Nanobody edits against a RapZ C-terminal domain-containing protein

The target is a RapZ C-terminal domain-containing protein from Mytilinidiaceae, possibly a single domain of it: MYGFNPPPRRRPRPRLLLFTYASAHTPHHTPFSAHFRVPVLSLLDVSRCRVPPRDICATMTGLDAECRRYVFQCPRIRQIYEAGRRMVEDAVWHGAPVALGVSCGSGTHRSVSFVERMARELRGRGWEVGVVHLDIGRGR

The starting nanobody, numbered sequentially like the target, is: DVQLQESGGGLVQAGGSLRLSCAASGSFSDFFMAGWWRQAPGKEREFVARIFSSGSTFLADSVKGRFTISIDSAENTLALQMNRLKPEDTAVYYCFAIGNWVYWGQGTQVTVSS

A model of the two together, with the target as the first chain:
Amino acid sequence: MYGFNPPPRRRPRPRLLLFTYASAHTPHHTPFSAHFRVPVLSLLDVSRCRVPPRDICATMTGLDAECRRYVFQCPRIRQIYEAGRRMVEDAVWHGAPVALGVSCGSGTHRSVSFVERMARELRGRGWEVGVVHLDIGRGR
Amino acid sequence: DVQLQESGGGLVQAGGSLRLSCAASGSFSDFFMAGWWRQAPGKEREFVARIFSSGSTFLADSVKGRFTISIDSAENTLALQMNRLKPEDTAVYYCFAIGNWVYWGQGTQVTVSS
């Protein structure tokens, strides 16, 4: 008779879907919750935050660390980022997934920088983070 | 939980063609969006192409006119047709799909020689 019990199989991790979109190409009241089948906590708009230099905008995206570095020099981006991070920390419970959307005009630089940085931070803390850039490279 | 597997990668001479396929354990008709990303050694990931459940497609400027993205509902595969290949198209190509989560394949190597 074996006295060994199998180990528990539960692995509750915070699960977060981060997505970006172009506000210039996205209808008002787009039903993102229906598309992703997870609750959307908020849609954060960073289109009024500092735009990176023209040479960065022409040659890079928020996938590039240099672009992210410039974007995060903006105090407004940092404020929105900290508020967004606190919002997802408060909302993620017991492994149930939630979503956070972030937009700028083209959905390529500021919003992508924002989401890529948050994804790195939260993954480093053991979160399961999915990332979707809906309009990256779509143009201006 | 969805599993994606790319196929069709390989070595091809510049000016040649290659067709990538992505098989899914779920139905591609159930995804909101699917597509292809690529990453060359030492470079950041680069968007290549996407297709929405509506049938709308979008391709990166660097591949417009050369690449075509499609879904074959009968075979349940996502395809990337790559024509007039250039050495700068050399990369690992990743299939992705968006439904109730974001799913990625393991990648397939494409190498374009001069």

All structures and binding outcomes here are computed, and none has been measured.

What do the nanobody edits Phe52Tyr and Asn100Asp do? They make a far poorer predicted binder. The original side chains only graze the target, Phe52 at Leu134 and Asn100 at Phe36 and Val38. The mutant has no reliable pose to explain the loss, so the starting design remains the parent.

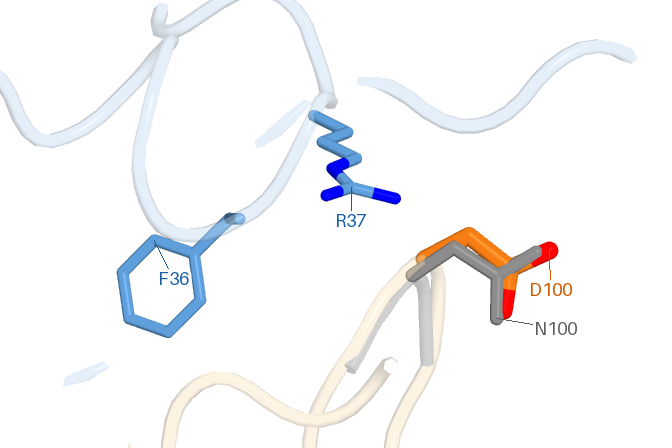
Asn100Asp beside target Phe36 and Arg37, with the old side chain gray, the new one orange and target residues blue. The close-ups each come from a single predicted structure, whose polar contacts are dashed; the discussion ignores those that don't recur across predictions.

What if Ile98Val joins Phe52Tyr and Asn100Asp? This is predicted to boost binding greatly, and the mutant becomes the parent. Tyr52 in CDR2 hydrogen-bonds to the target's Leu134 backbone, while Asp100 in CDR3 pairs backbone to backbone with target Phe36. Only Ile98Val separates this mutant from the previous one, so it matters in this combination. The contacts do not show why, since both side chains rest on target Phe36 and Val132.

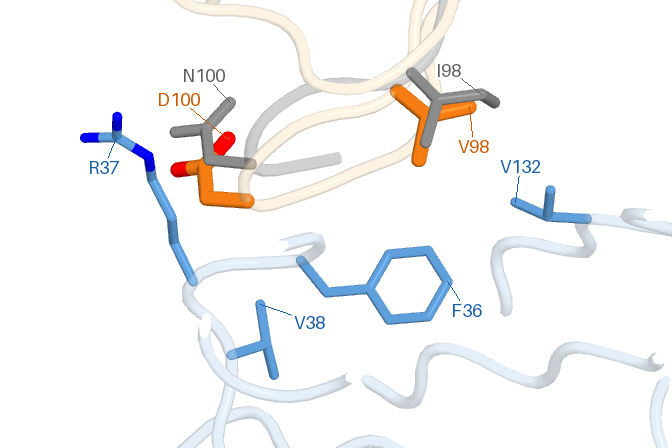
Ile98Val and Asn100Asp with target Phe36, Arg37, Val38 and Val132.

How do Phe32Ser and Phe58Gln fare? Predicted binding diminishes sharply. In CDR1, Ser32 keeps target His35 but loses Phe36 and Leu134; in CDR2, Gln58 keeps target Arg138 but loses Gly137. Polar replacements probably cover these loops less well than flat rings do.

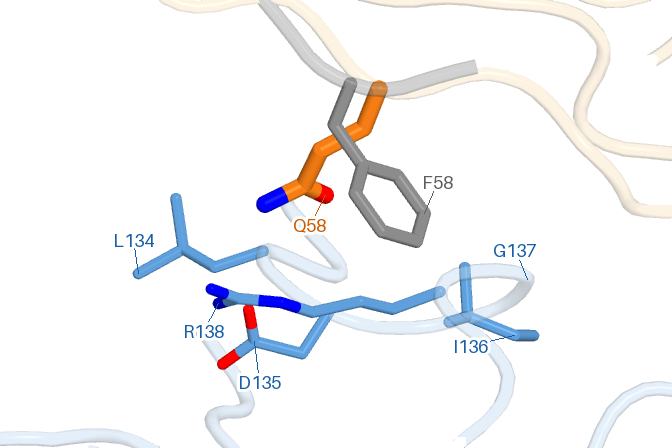
Phe58Gln beside target Leu134 to Arg138.

And Phe58Gln with Trp101Tyr? The mutant is a much poorer predicted binder, with no dependable pose. The parent's Trp101 spreads over target strand residues Arg15 to Leu17 and Glu128 to Gly130. A smaller ring may cover too little, though Gln58 could also be responsible.

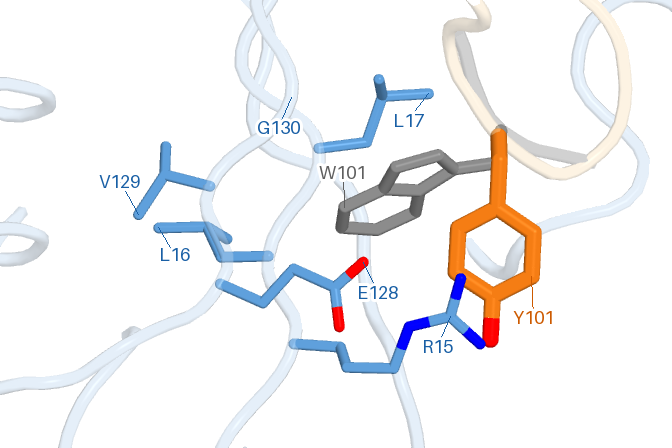
Trp101Tyr, laid onto the parent's pose, with target Arg15 to Leu17 and Glu128 to Gly130.

What follows from Phe32Val, Arg50Asp and Asp100Ser? Predicted binding falls steeply, and the mutant cannot be placed with confidence. The parent's Arg50 hydrogen-bonds to the target backbone at Leu134 and Ile136, despite the like charge of Arg138 nearby. Aspartate cannot donate those bonds, and the accompanying Val32 gives up an aromatic ring.

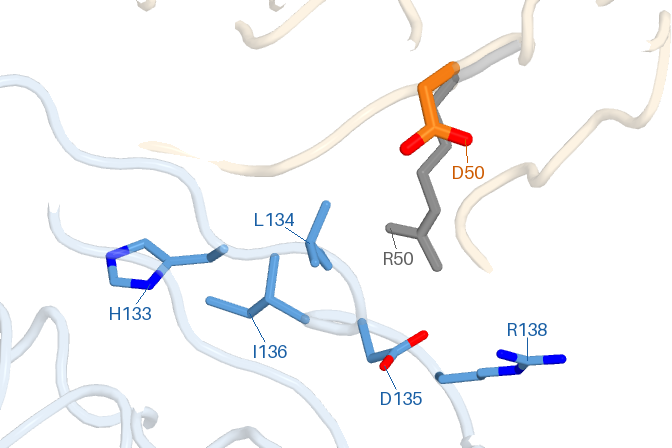
Arg50Asp, laid onto the parent's pose, near target His133 to Ile136 and Arg138.

What about Asp30Glu, Tyr52Asp and Val102Tyr? They give a far poorer predicted binder whose pose is uncertain. Asp30 has no lasting contact, but Tyr52 bonds to the target backbone and Val102 sits against target Leu17, Gly130 and Val132. Asp52 may be too short and Tyr102 too bulky.

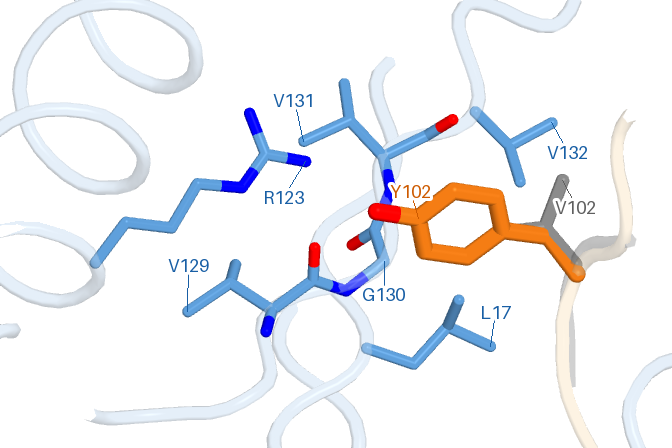
Val102Tyr, laid onto the parent's pose, near target Leu17, Gly130 and Val132.

What happens with Ser54Asp and Ser56Asp in CDR2? The mutant is a better predicted binder and takes over as the parent. Neither position touches the target steadily, before or after, but Tyr52 gains a hydrogen bond to target Asp135. The added negative charge might complement target Arg138 from a distance. In this parent, Asp100 forms a salt bridge with target Arg37.

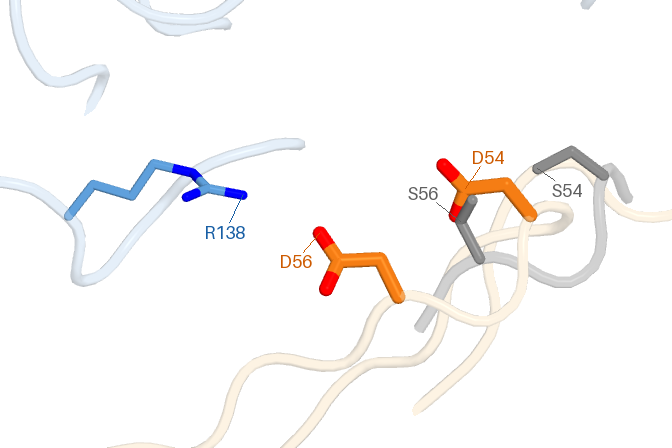
Ser54Asp and Ser56Asp with target Arg138.

How does the nanobody take Phe31Tyr, Phe58Asn and Trp101Asp? These are predicted to diminish binding greatly, and no trustworthy pose emerges. Phe31 has no steady contact, so the likelier causes are the rings removed from target Gly137 and Arg138 and from the strands around Leu17.

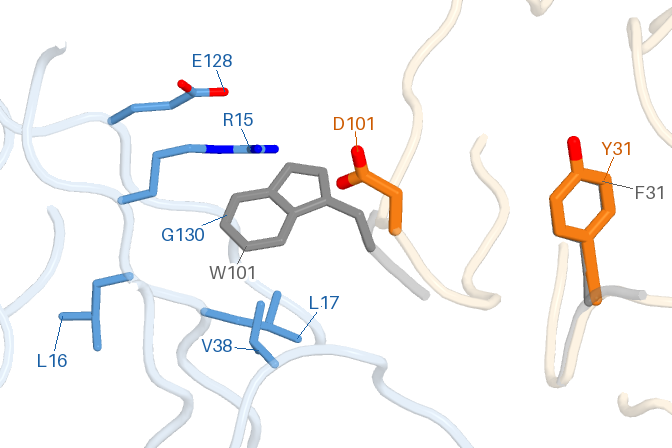
Trp101Asp and Phe31Tyr, laid onto the parent's pose, with target Arg15 to Leu17, Val38 and Gly130.

What is the effect of Tyr52Phe with Gly99Pro? A much poorer predicted binder results. Without the hydroxyl, Phe52 merely leans on target Leu134, and the hydrogen bonds at that position disappear. Pro99 only brushes target Phe36, while the Asp100 salt bridge and the bond from Arg50 to target Ile136 are lost. Proline may bend CDR3 unfavorably, but the two edits cannot be separated.

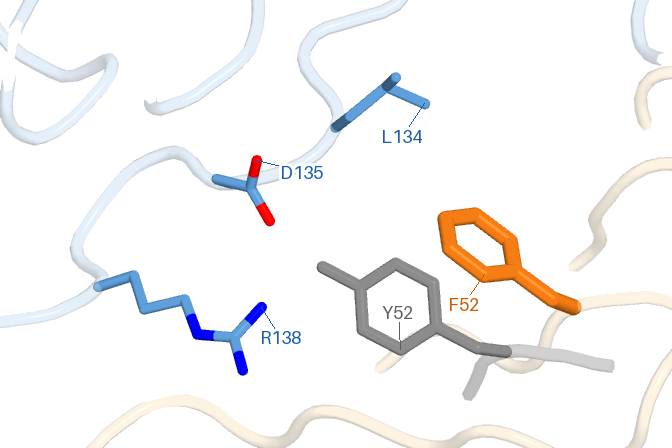
Tyr52Phe near target Leu134, Asp135 and Arg138.

What if CDR3 receives Gly99Glu, Trp101Glu and Val102Glu? Predicted binding drops a long way, leaving no credible pose. Trp101 and Val102 cover a largely nonpolar patch including target Leu17 and Val132, where burying carboxylates is probably costly.

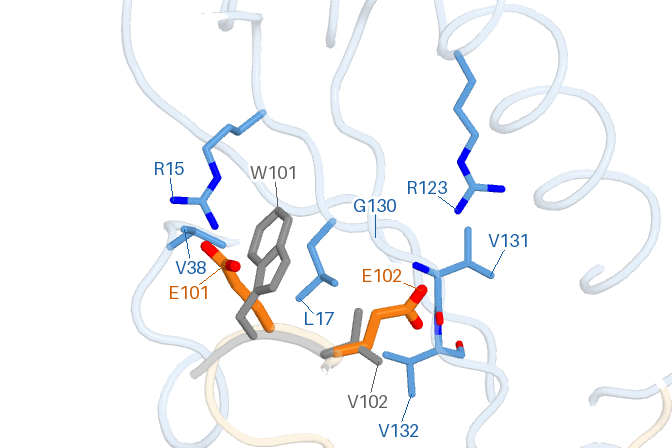
Val102Glu and Trp101Glu, laid onto the parent's pose, near target Arg15, Leu17, Gly130 and Val132.

And Gly99Gln with Trp101Tyr? This too is a far poorer predicted binder. Tyr101 gains hydrogen bonds to the target backbone at Val129 and Gly130 but leaves Leu16 and Leu17, and Gln99 hardly engages the target. Asp100 trades its salt bridge for a backbone bond, and Tyr52 releases target Asp135. The new bonds, even with a salt bridge from nanobody Asp1 to target Arg15, apparently fail to compensate.

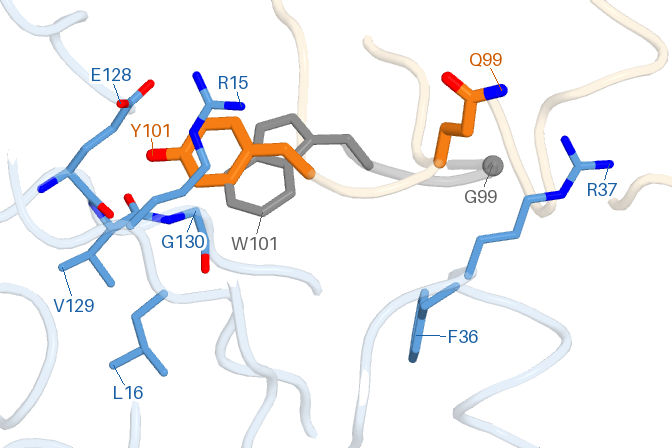
Trp101Tyr and Gly99Gln with target Arg15, Leu16, Phe36, Arg37 and Glu128 to Gly130.

Where do Arg50Val, Phe58Leu and Gly99Ser lead? They are predicted to diminish binding severely, and the pose is unresolved. Valine cannot supply Arg50's hydrogen bonds, and leucine lacks the flat face that Phe58 presents to target Gly137 and Arg138. Either loss could contribute, as could Ser99.

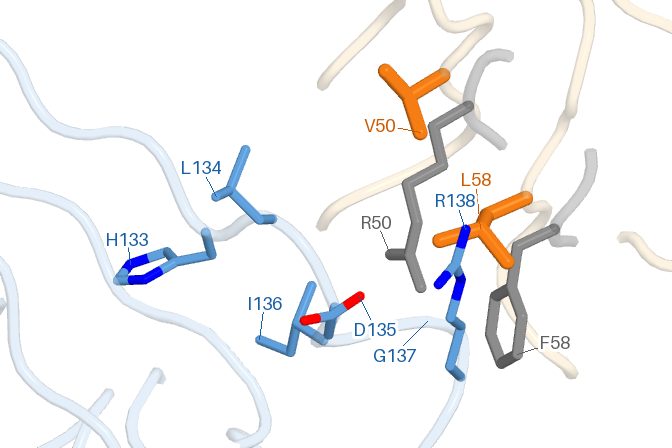
Phe58Leu and Arg50Val, laid onto the parent's pose, beside target His133 to Arg138.

What comes of Tyr52Asp, Phe58Asn and Asp100Asn? The mutant is a poorer predicted binder, though by a more moderate margin. Asp52 loses steady contact, Asn58 just skims target Arg138, and neutral Asn100 gives up the salt bridge to Arg37. A pose survives, suggesting that these contacts help without being indispensable.

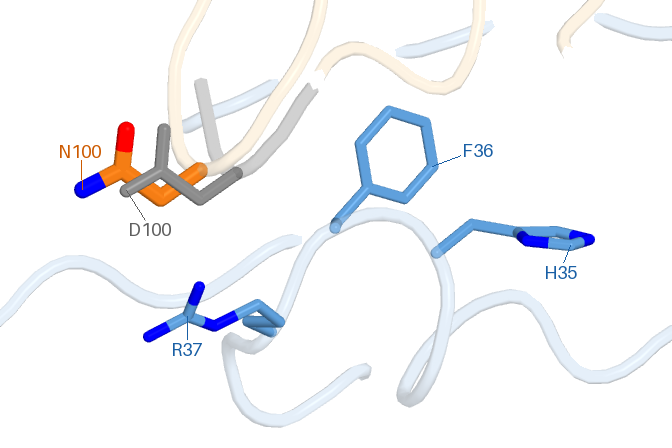
Asp100Asn beside target His35, Phe36 and Arg37.

How do Tyr52Phe, Gly99Ala and Trp101Glu compare with the parent? They yield a much poorer predicted binder with no settled pose. The hydroxyl that bonds to the target loop and the large ring on its strands both go, so the methyl added at position 99 cannot be judged alone.

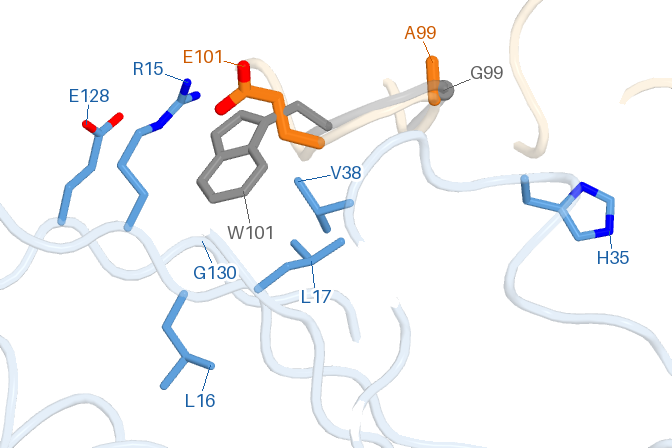
Trp101Glu and Gly99Ala, laid onto the parent's pose, with target Arg15 to Leu17, His35 and Gly130.

What do Phe32Trp, Gly99Leu and Asp100Arg bring? Predicted binding diminishes greatly, and the mutant's position is again uncertain. Arg100 would face target Arg37 with a like charge, while the bulkier Trp32 and Leu99 may crowd the region around target His35.

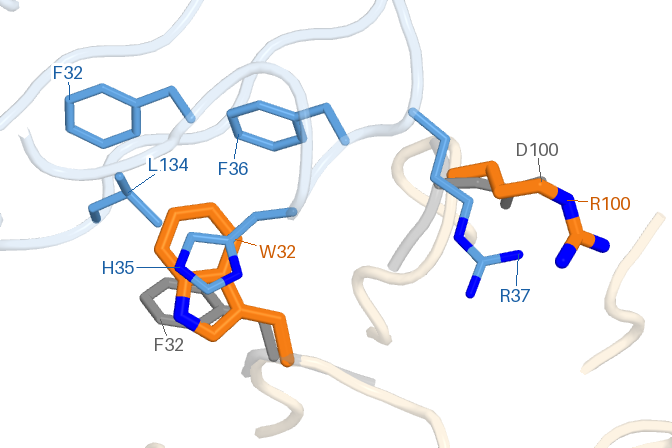
Phe32Trp and Asp100Arg near the target's own Phe32, His35 to Arg37 and Leu134.

The best design carries Phe52Tyr, Ser54Asp, Ser56Asp, Ile98Val and Asn100Asp, and is a far better predicted binder than the start, with a confidently modelled interface: DVQLQESGGGLVQAGGSLRLSCAASGSFSDFFMAGWWRQAPGKEREFVARIYSDGDTFLADSVKGRFTISIDSAENTLALQMNRLKPEDTAVYYCFAVGDWVYWGQGTQVTVSS

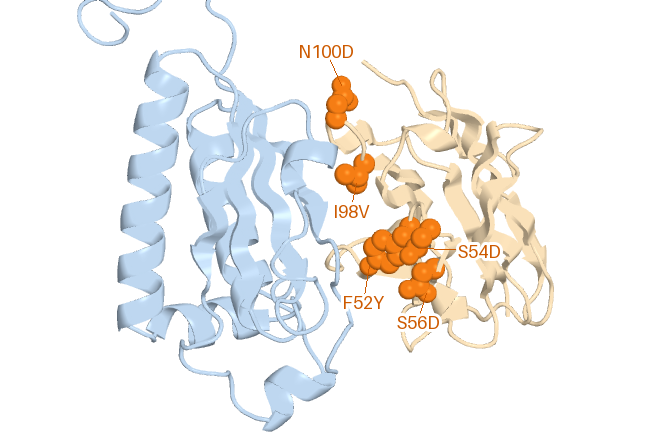
The final complex, target pale blue and nanobody pale orange, with side chains that differ from the start as orange spheres.

What does this target want from a binder? Along its Leu134 to Arg138 loop, the predictions favor long hydrogen-bond donors, Arg50 and Tyr52, flanked by aromatic Phe32 and Phe58, with aspartates at 54 and 56. On its strands they favor a broad ring, Trp101, and compact hydrophobic Val98 and Val102, while its Arg37 suits an acidic Asp100. Nanobody Met33, Trp37 and Phe47 add nonpolar packing, and Arg45 pairs with target Glu116, though none of these is varied.

Because the edits come in groups, individual preferences remain inferences. The predictions argue against shrinking the contacting rings, removing Arg50, putting acids at 101 or 102 or a positive charge at 100, and replacing Gly99, whose flexibility may help CDR3 fit.